User: A phenylalanine set in a loop, two places along from a proline, marks a site on the lasso peptide biosynthesis B2 protein from Actinomycetes. How does this 73-residue minibinder meet it?

The target sequence is: MTFEMSVRRGSRDPSLRRRVVTRVAITIAHLLRPLPPALLTRVLGVLRRGARTATYAEAEAARNRVLSASLGMNALKACLQRSLAVTILCRMSGAWPTWCAGVRKTPPFTAHAWIEAEGRSVGEPGVSEVYVCMLRVAPLVRQPPLLM

The starting binder is: MEEKLKLSDEEYRKEFNENLESFKKFLKMAIAGAPKASPEDRKAFKKVMKNFYEYFKAYGEEEKFKEFLKKLQ

The predicted pose of the binder on its target:
Amino acid sequence: MTFEMSVRRGSRDPSLRRRVVTRVAITIAHLLRPLPPALLTRVLGVLRRGARTATYAEAEAARNRVLSASLGMNALKACLQRSLAVTILCRMSGAWPTWCAGVRKTPPFTAHAWIEAEGRSVGEPGVSEVYVCMLRVAPLVRQPPLLM
Amino acid sequence: MEEKLKLSDEEYRKEFNENLESFKKFLKMAIAGAPKASPEDRKAFKKVMKNFYEYFKAYGEEEKFKEFLKKLQ
Repeated sequence: MTFEMSVRRGSRDPSLRRRVVTRVAITIAHLLRPLPPALLTRVLGVLRRGARTATYAEAEAARNRVLSASLGMNALKACLQRSLAVTILCRMSGAWPTWCAGVRKTPPFTAHAWIEAEGRSVGEPGVSEVYVCMLRVAPLVRQPPLLM
Repeated sequence: MEEKLKLSDEEYRKEFNENLESFKKFLKMAIAGAPKASPEDRKAFKKVMKNFYEYFKAYGEEEKFKEFLKKLQ
């Protein structure tokens, strides 16, 4: 074993790997942002294949990693990229949360995107009371989805 | 007084344009989501559509709302 191999293995940090993977997810989410809604939901529908259902804890951890990797992800304007990045990050770990997008029920009718797991929003309390969910890409089940 | 009216008109137009863009987004999402919408989701969609209509009507832009519905085909 050479010195270089030992140094590279010894310098590998699980935190560094996690940060790199998170930034990959953020980049993929950036590339998906300009897609029209029909195409975006189709792409997400393909990406969810083979993934297990994410727990709330998994989705929350992924959300926290995305927020830690980029301060801009806290902004209201970043909701689409944030929600996509969290979804993709979960997928890279073999899991799928429910990805949601919709509009406010009353003026101003702004659009919003968010994540749900175990039947509730992740990190955004009260979303269902303000927004109508118009797009929903949930984990696949053995029976046809009943909660779409 | 005249300055107040001028600023109000500019704010009025900006607010309407933002909601017009939101209406366009809403329509695109409704088309994309309709095949998989639950009965409850469809009911909520209709309620939001009604709220958009009342908003356009209140701002005197009812014809623009109808124009966008026609473009949905």

Reply: Every structure and outcome here is a computed prediction, with no binding measurement behind it. That phenylalanine is the target's F109. The binder's S22, N51, F52 and Y55 gather around it, while N19 and S22 hydrogen-bond to its backbone. Further along, the binder's first two helices cover target strand residues, including V103, V132 and M134, and the first also reaches P37 and A38 on a target helix.

User: What do S38G and N51A do to the starting binder?

Reply: They are expected to hurt. N51, on the binder's second helix, hydrogen-bonds to the backbone of target K105 and rests against F109, while S38, in a loop, has no lasting contact. The variant cannot be placed reliably. Alanine's inability to make that hydrogen bond is a plausible cause, though glycine could also loosen the loop.

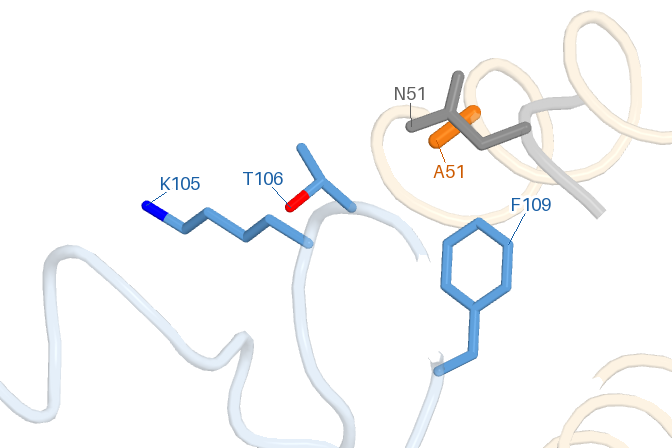
N51A is shown near target K105, T106 and F109, with the old side chain gray, the new one orange and target residues blue. Dashes in these pictures mark polar contacts in a single prediction; the description keeps to bonds found in a majority of the models.

User: What about A30I, K36L and N51E?

Reply: Predicted binding is far weaker, and no trustworthy pose emerges. K36L removes a binder loop charge that sits near the target's similarly positive R48, but A30I adds bulk where the first helix only grazes target M134. Glutamate at 51 also lacks asparagine's ability to donate a side-chain hydrogen bond to the target backbone. The separate effects remain unknown.

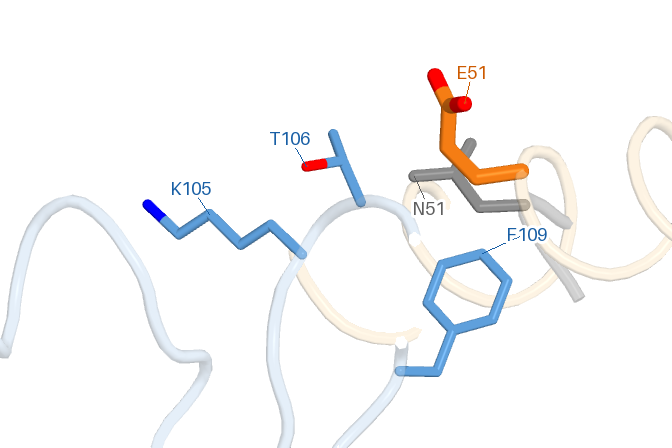
N51E is shown beside target K105, T106 and F109.

User: And Y55Q alone?

Reply: It is predicted to bind far worse. Y55, on the second helix, lies against target P107 and F109, and with glutamine there the binder's position becomes uncertain. Proline and phenylalanine both pair well with aromatic rings, so a flexible polar side chain is probably a poor substitute.

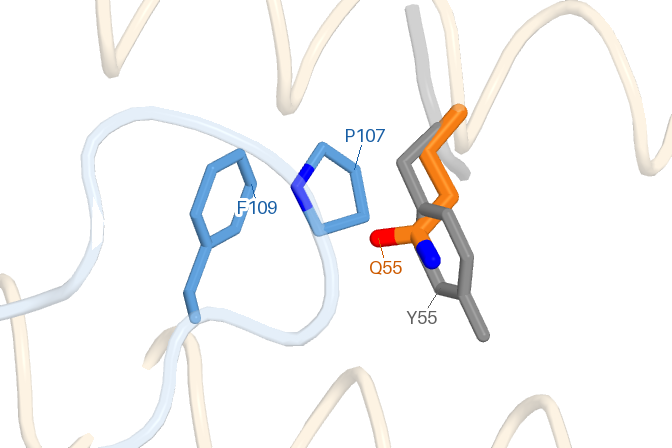
Y55Q appears with target P107 and F109.

User: How do F26M, M29L and N51M fare together?

Reply: Predicted affinity is far lower. On the first helix, F26 meets target V103 and M134, while M29 reaches among target P37, A101, G102, M134 and L135. Both replacements stay hydrophobic but change shape, and methionine at 51 gives up the amide that bonds to the target loop. With no dependable pose for the variant, any of these could be responsible.

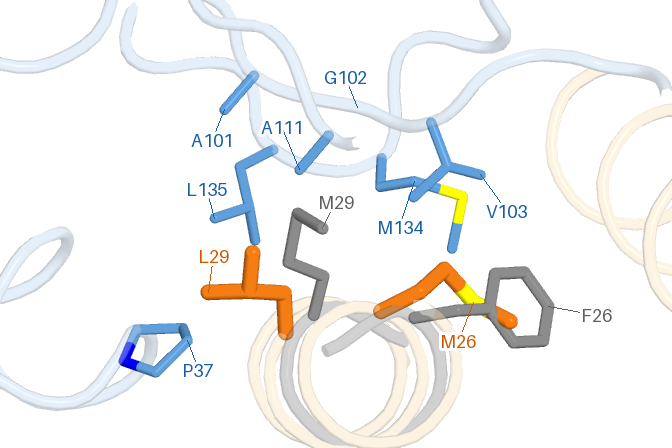
M29L and F26M are laid onto the earlier design's pose, near target P37, V103, M134 and L135.

User: What happens with just F26L?

Reply: Predicted binding is weaker. The ring that covers target V103 and M134 gives way to a smaller, branched side chain, and the binder has no clear placement. Hydrophobicity alone seems insufficient here, and the broad face of phenylalanine may fit these strands better.

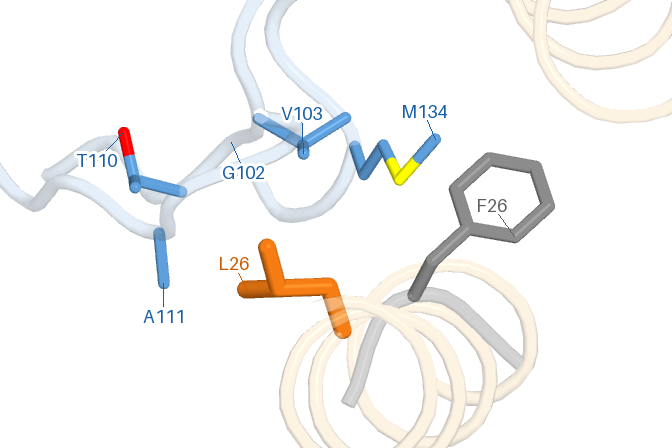
F26L is drawn with target residues including V103, A111 and M134.

User: What about K28N, A44L and F52M?

Reply: These are expected to hurt badly, so the starting design is still the running best. Binder K28 leans on target P37, A44 on target V132, and F52 on target F109. The new contacts are uncertain. Asparagine may be too short, leucine may crowd the valine, and methionine forfeits an aromatic pairing, but this variant cannot distinguish those explanations.

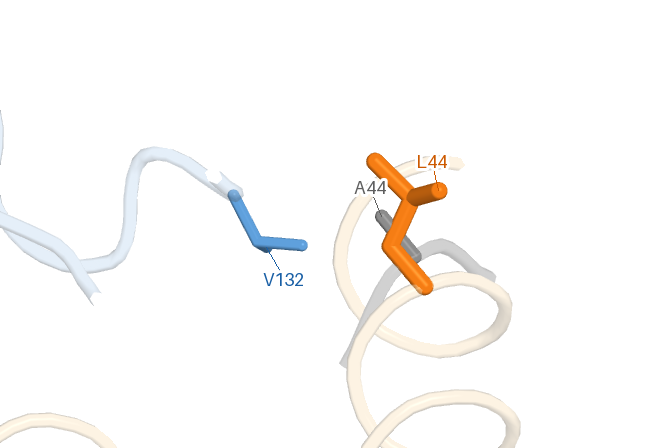
A44L is shown next to target V132.

User: What about N19A and G33S?

Reply: These are expected to help, and the variant becomes the running best. On the first helix, alanine at 19 loses the hydrogen bond to the backbone of target F109, while serine at 33 brushes target M134 and L135 much as glycine does. The gains lie elsewhere: binder K25 now meets target A111, F45 meets target V132, and F52 meets target V103. The helices may settle more snugly, though neither edit can be credited alone.

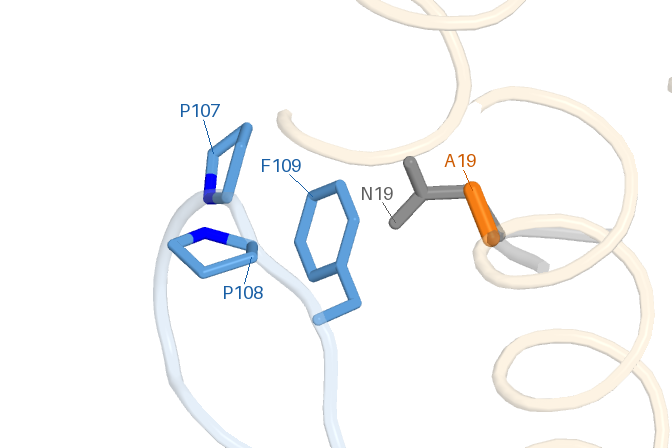
N19A appears beside target P107, P108 and F109.

User: Building on that, what do S22K and Y55D do?

Reply: The variant is predicted to bind far worse. Binder S22 touches target F109 and bonds to its backbone, and Y55 covers target P107 and F109. The replacements leave no reliable pose. Putting two charges beside these nonpolar rings is probably costly, as is removing both the serine hydroxyl and the tyrosine ring.

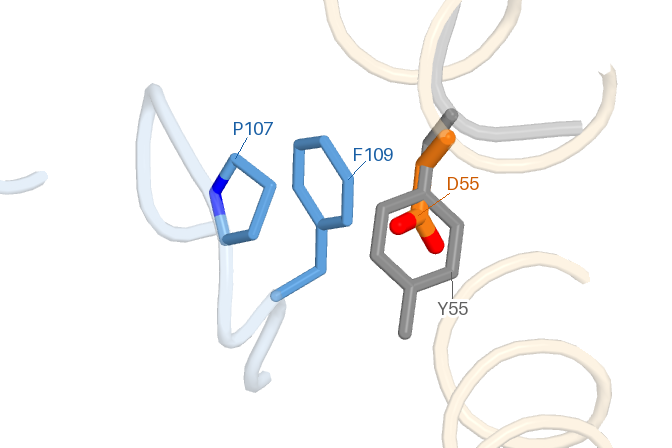
Y55D is laid onto the earlier design's pose beside target P107 and F109.

User: And S22T alone?

Reply: Predicted affinity is higher, so S22T joins the running best. Threonine keeps serine's packing and backbone hydrogen bond with target F109 and also reaches target V103 and T110. Its extra methyl group likely fills spare room while the hydroxyl does the same job. The improvement comes even though binder K25 and F52 lose their recently gained packing on target A111 and V103.

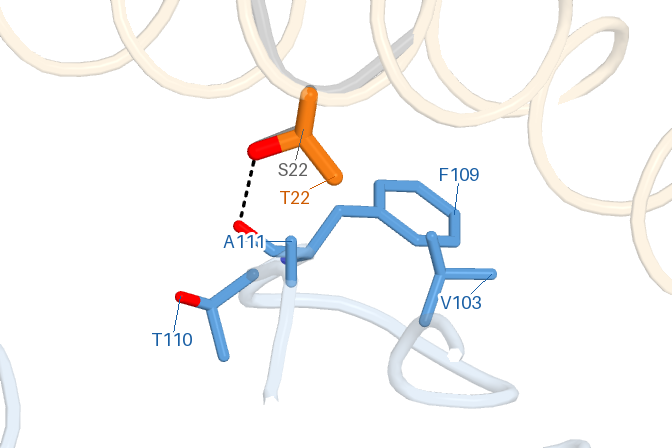
S22T is shown among target V103, F109, T110 and A111.

User: What comes of A19N, T22G and A30G?

Reply: Predicted binding is much weaker, with no settled placement. Asparagine returns at 19, where alanine skims target F109, but glycine at 22 strips away the side chain that meets target V103, F109 and T110. A30 has only a glancing contact with target M134 to lose, although two new glycines could also destabilize the first helix.

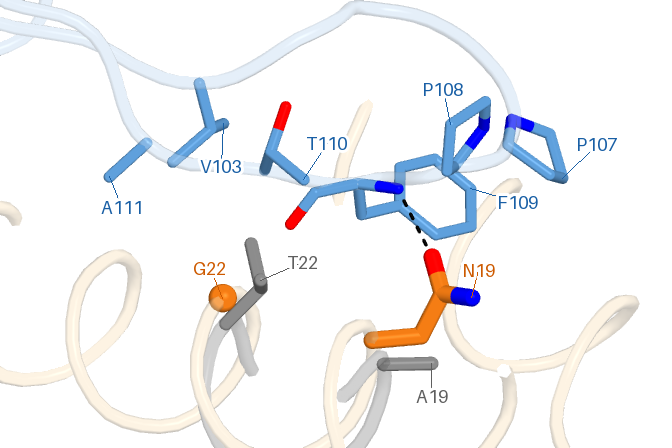
T22G and A19N are drawn with target residues including V103, F109 and T110.

User: How about M29K, A30G and A32V?

Reply: They are expected to hurt greatly. Binder M29 spans the target's helix and strands, and A32 sits against target P37 and A38. Where the variant would sit is unclear. Lysine would bring a charge into methionine's nonpolar surroundings, valine needs more room than alanine, and glycine favors helices less, so all three may contribute.

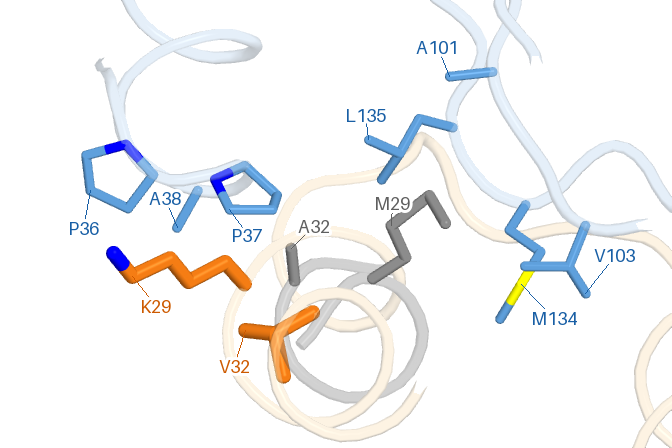
M29K and A32V are laid onto the earlier design's pose, near target P37, A38, A101, M134 and L135.

User: What do K25R and Y55G give?

Reply: Predicted affinity is much lower, and the pose is uncertain. K25, on the first helix, only grazes target A111, and arginine keeps its charge. Glycine at 55 removes the whole side chain facing target P107 and F109. Given the result for Y55Q alone, that loss is the likelier cause.

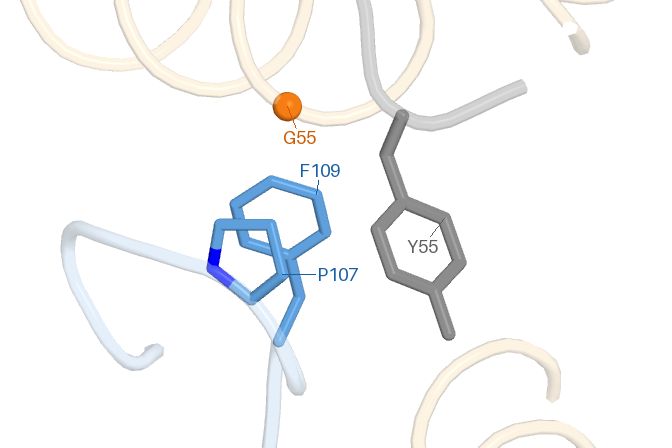
Y55G is shown with target P107 and F109.

User: And K28I with S33T?

Reply: This variant is predicted to bind much worse. Binder K28 lies along target P37, and S33 lightly touches target M134 and L135. Both replacements branch close to the backbone, which could strain the first helix or crowd the interface. Without a credible new pose, the contacts do not explain so large a drop.

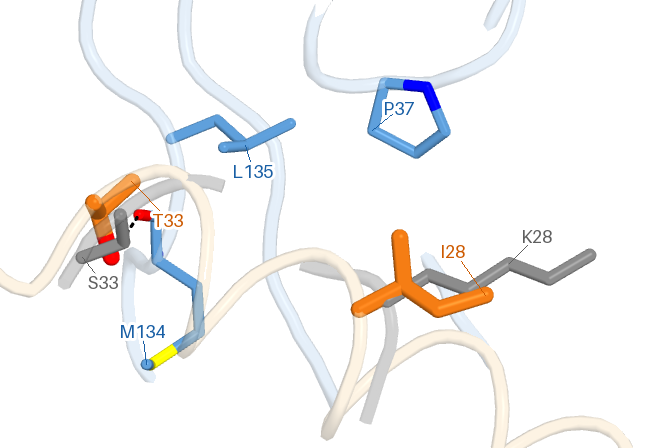
S33T and K28I appear near target P37, M134 and L135.

User: What does F52I do by itself?

Reply: Predicted binding is far weaker. F52, on the second helix, presses against target F109, whereas I52 meets target L31 because the binder adopts a different pose. The phenylalanine ring seems to help hold the original arrangement in a way that isoleucine, although hydrophobic, does not.

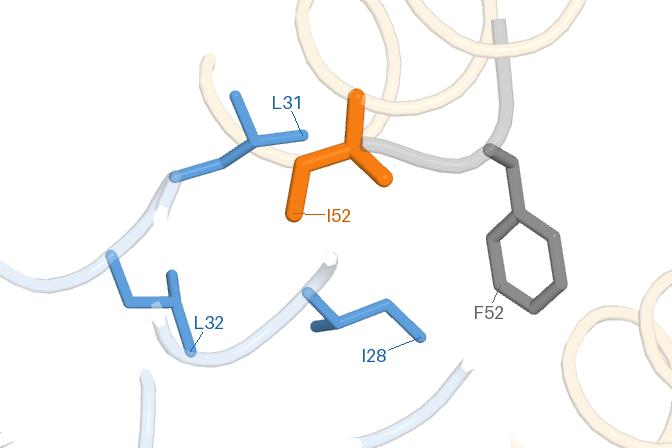
F52I is shown near target I28, L31 and L32, with the old binder laid onto the new pose.

User: How do F26Y, M29Q and F52L fare?

Reply: They are expected to hurt severely, and the binder cannot be positioned with confidence. F26Y adds a hydroxyl to the ring facing target V103 and M134, M29Q puts an amide in a largely nonpolar patch, and F52L removes an aromatic partner of target F109. Each is a plausible liability, but none is isolated.

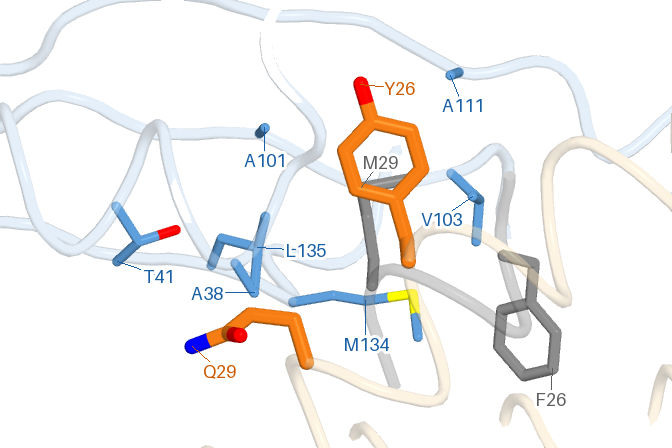
M29Q and F26Y are drawn with target residues including A101, V103, M134 and L135.

User: How do M49K, Y55F and F68L fare?

Reply: Predicted binding is stronger, and all three pass into the running best. F55 keeps tyrosine's contacts with target P107 and F109, suggesting that the ring matters and the hydroxyl is dispensable. Binder positions 49, on the second helix, and 68, on the third, have no consistent target contact before or after. The contacts do not reveal which edit brings the gain.

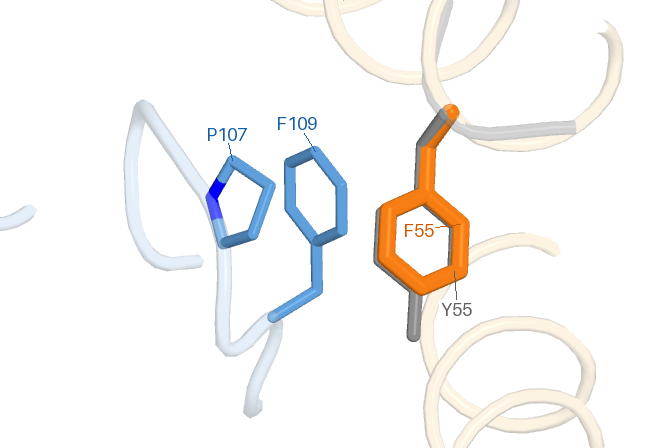
Y55F is shown beside target P107 and F109.

User: What about E15A and A37M?

Reply: Predicted affinity is about the same, and neither edit is kept. Binder position 15 is on the first helix and 37 is in a loop. Neither engages the target steadily with its old or new side chain, which fits the lack of change.

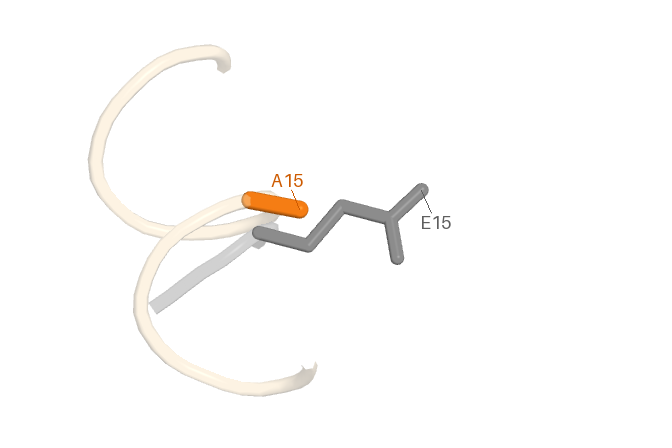
E15A is shown with no target residue close enough to be drawn.

User: And K25L, A37M and A44G?

Reply: The variant is predicted to bind worse, so the running best stands. Binder position 25 trades a faint contact with target A111 for packing against target P37. M37 brushes target M134, and position 44 skims target V132 as before. Binder D41 gains a salt bridge with target R136, but M29 loses its packing on target A101, as does F45 on target V132. Those losses, or glycine loosening the second helix, may outweigh the new contacts.

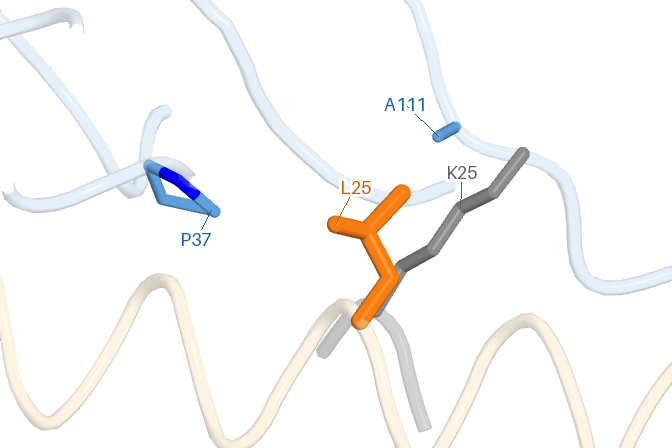
K25L appears with target P37 and A111.

User: Which design is best overall?

Reply: It is the one carrying N19A, S22T, G33S, M49K, Y55F and F68L. It is predicted to bind far better than the starting design, and its interface is modelled with confidence.

Its sequence is: MEEKLKLSDEEYRKEFNEALETFKKFLKMAIASAPKASPEDRKAFKKVKKNFYEFFKAYGEEEKFKELLKKLQ

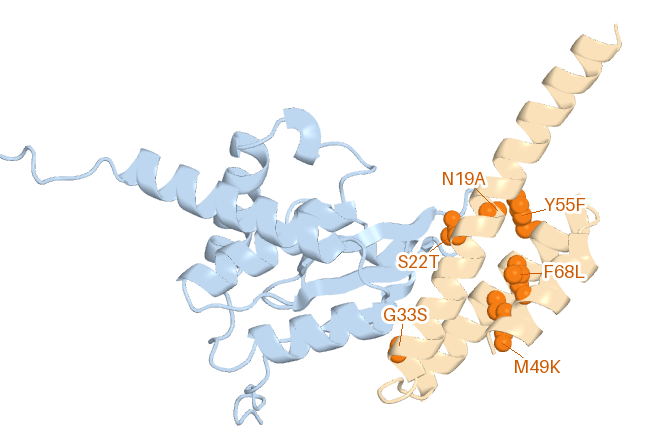
The whole final complex shows the target in pale blue and the binder in pale orange, with side chains that differ from the start as orange spheres.

User: What does this target want from a binder?

Reply: The predictions favor surrounding target F109 with rings while hydrogen-bonding to the backbone of its loop. On the binder, that means phenylalanine at 52, phenylalanine or tyrosine at 55, and threonine at 22 for both its hydroxyl and its methyl group. Asparagine at 51 bonds to target K105 and looks worth keeping, though it only ever changes alongside other edits.

Over the target's strands, they favor hydrophobic side chains of particular shapes: phenylalanine at binder position 26 and, on evidence from combined edits, methionine at 29. Binder F45 and V48 cover target V132, while K28 and A32 meet target P37. Alanine at 19 and serine at 33 are favored as a pair.

They disfavor swapping the rings at binder positions 26, 52 or 55 for nonaromatic side chains. Variants that put charges around target F109, polar groups at binder position 29, or new glycines in the helices also have weaker predicted binding, although those edits all come in combination.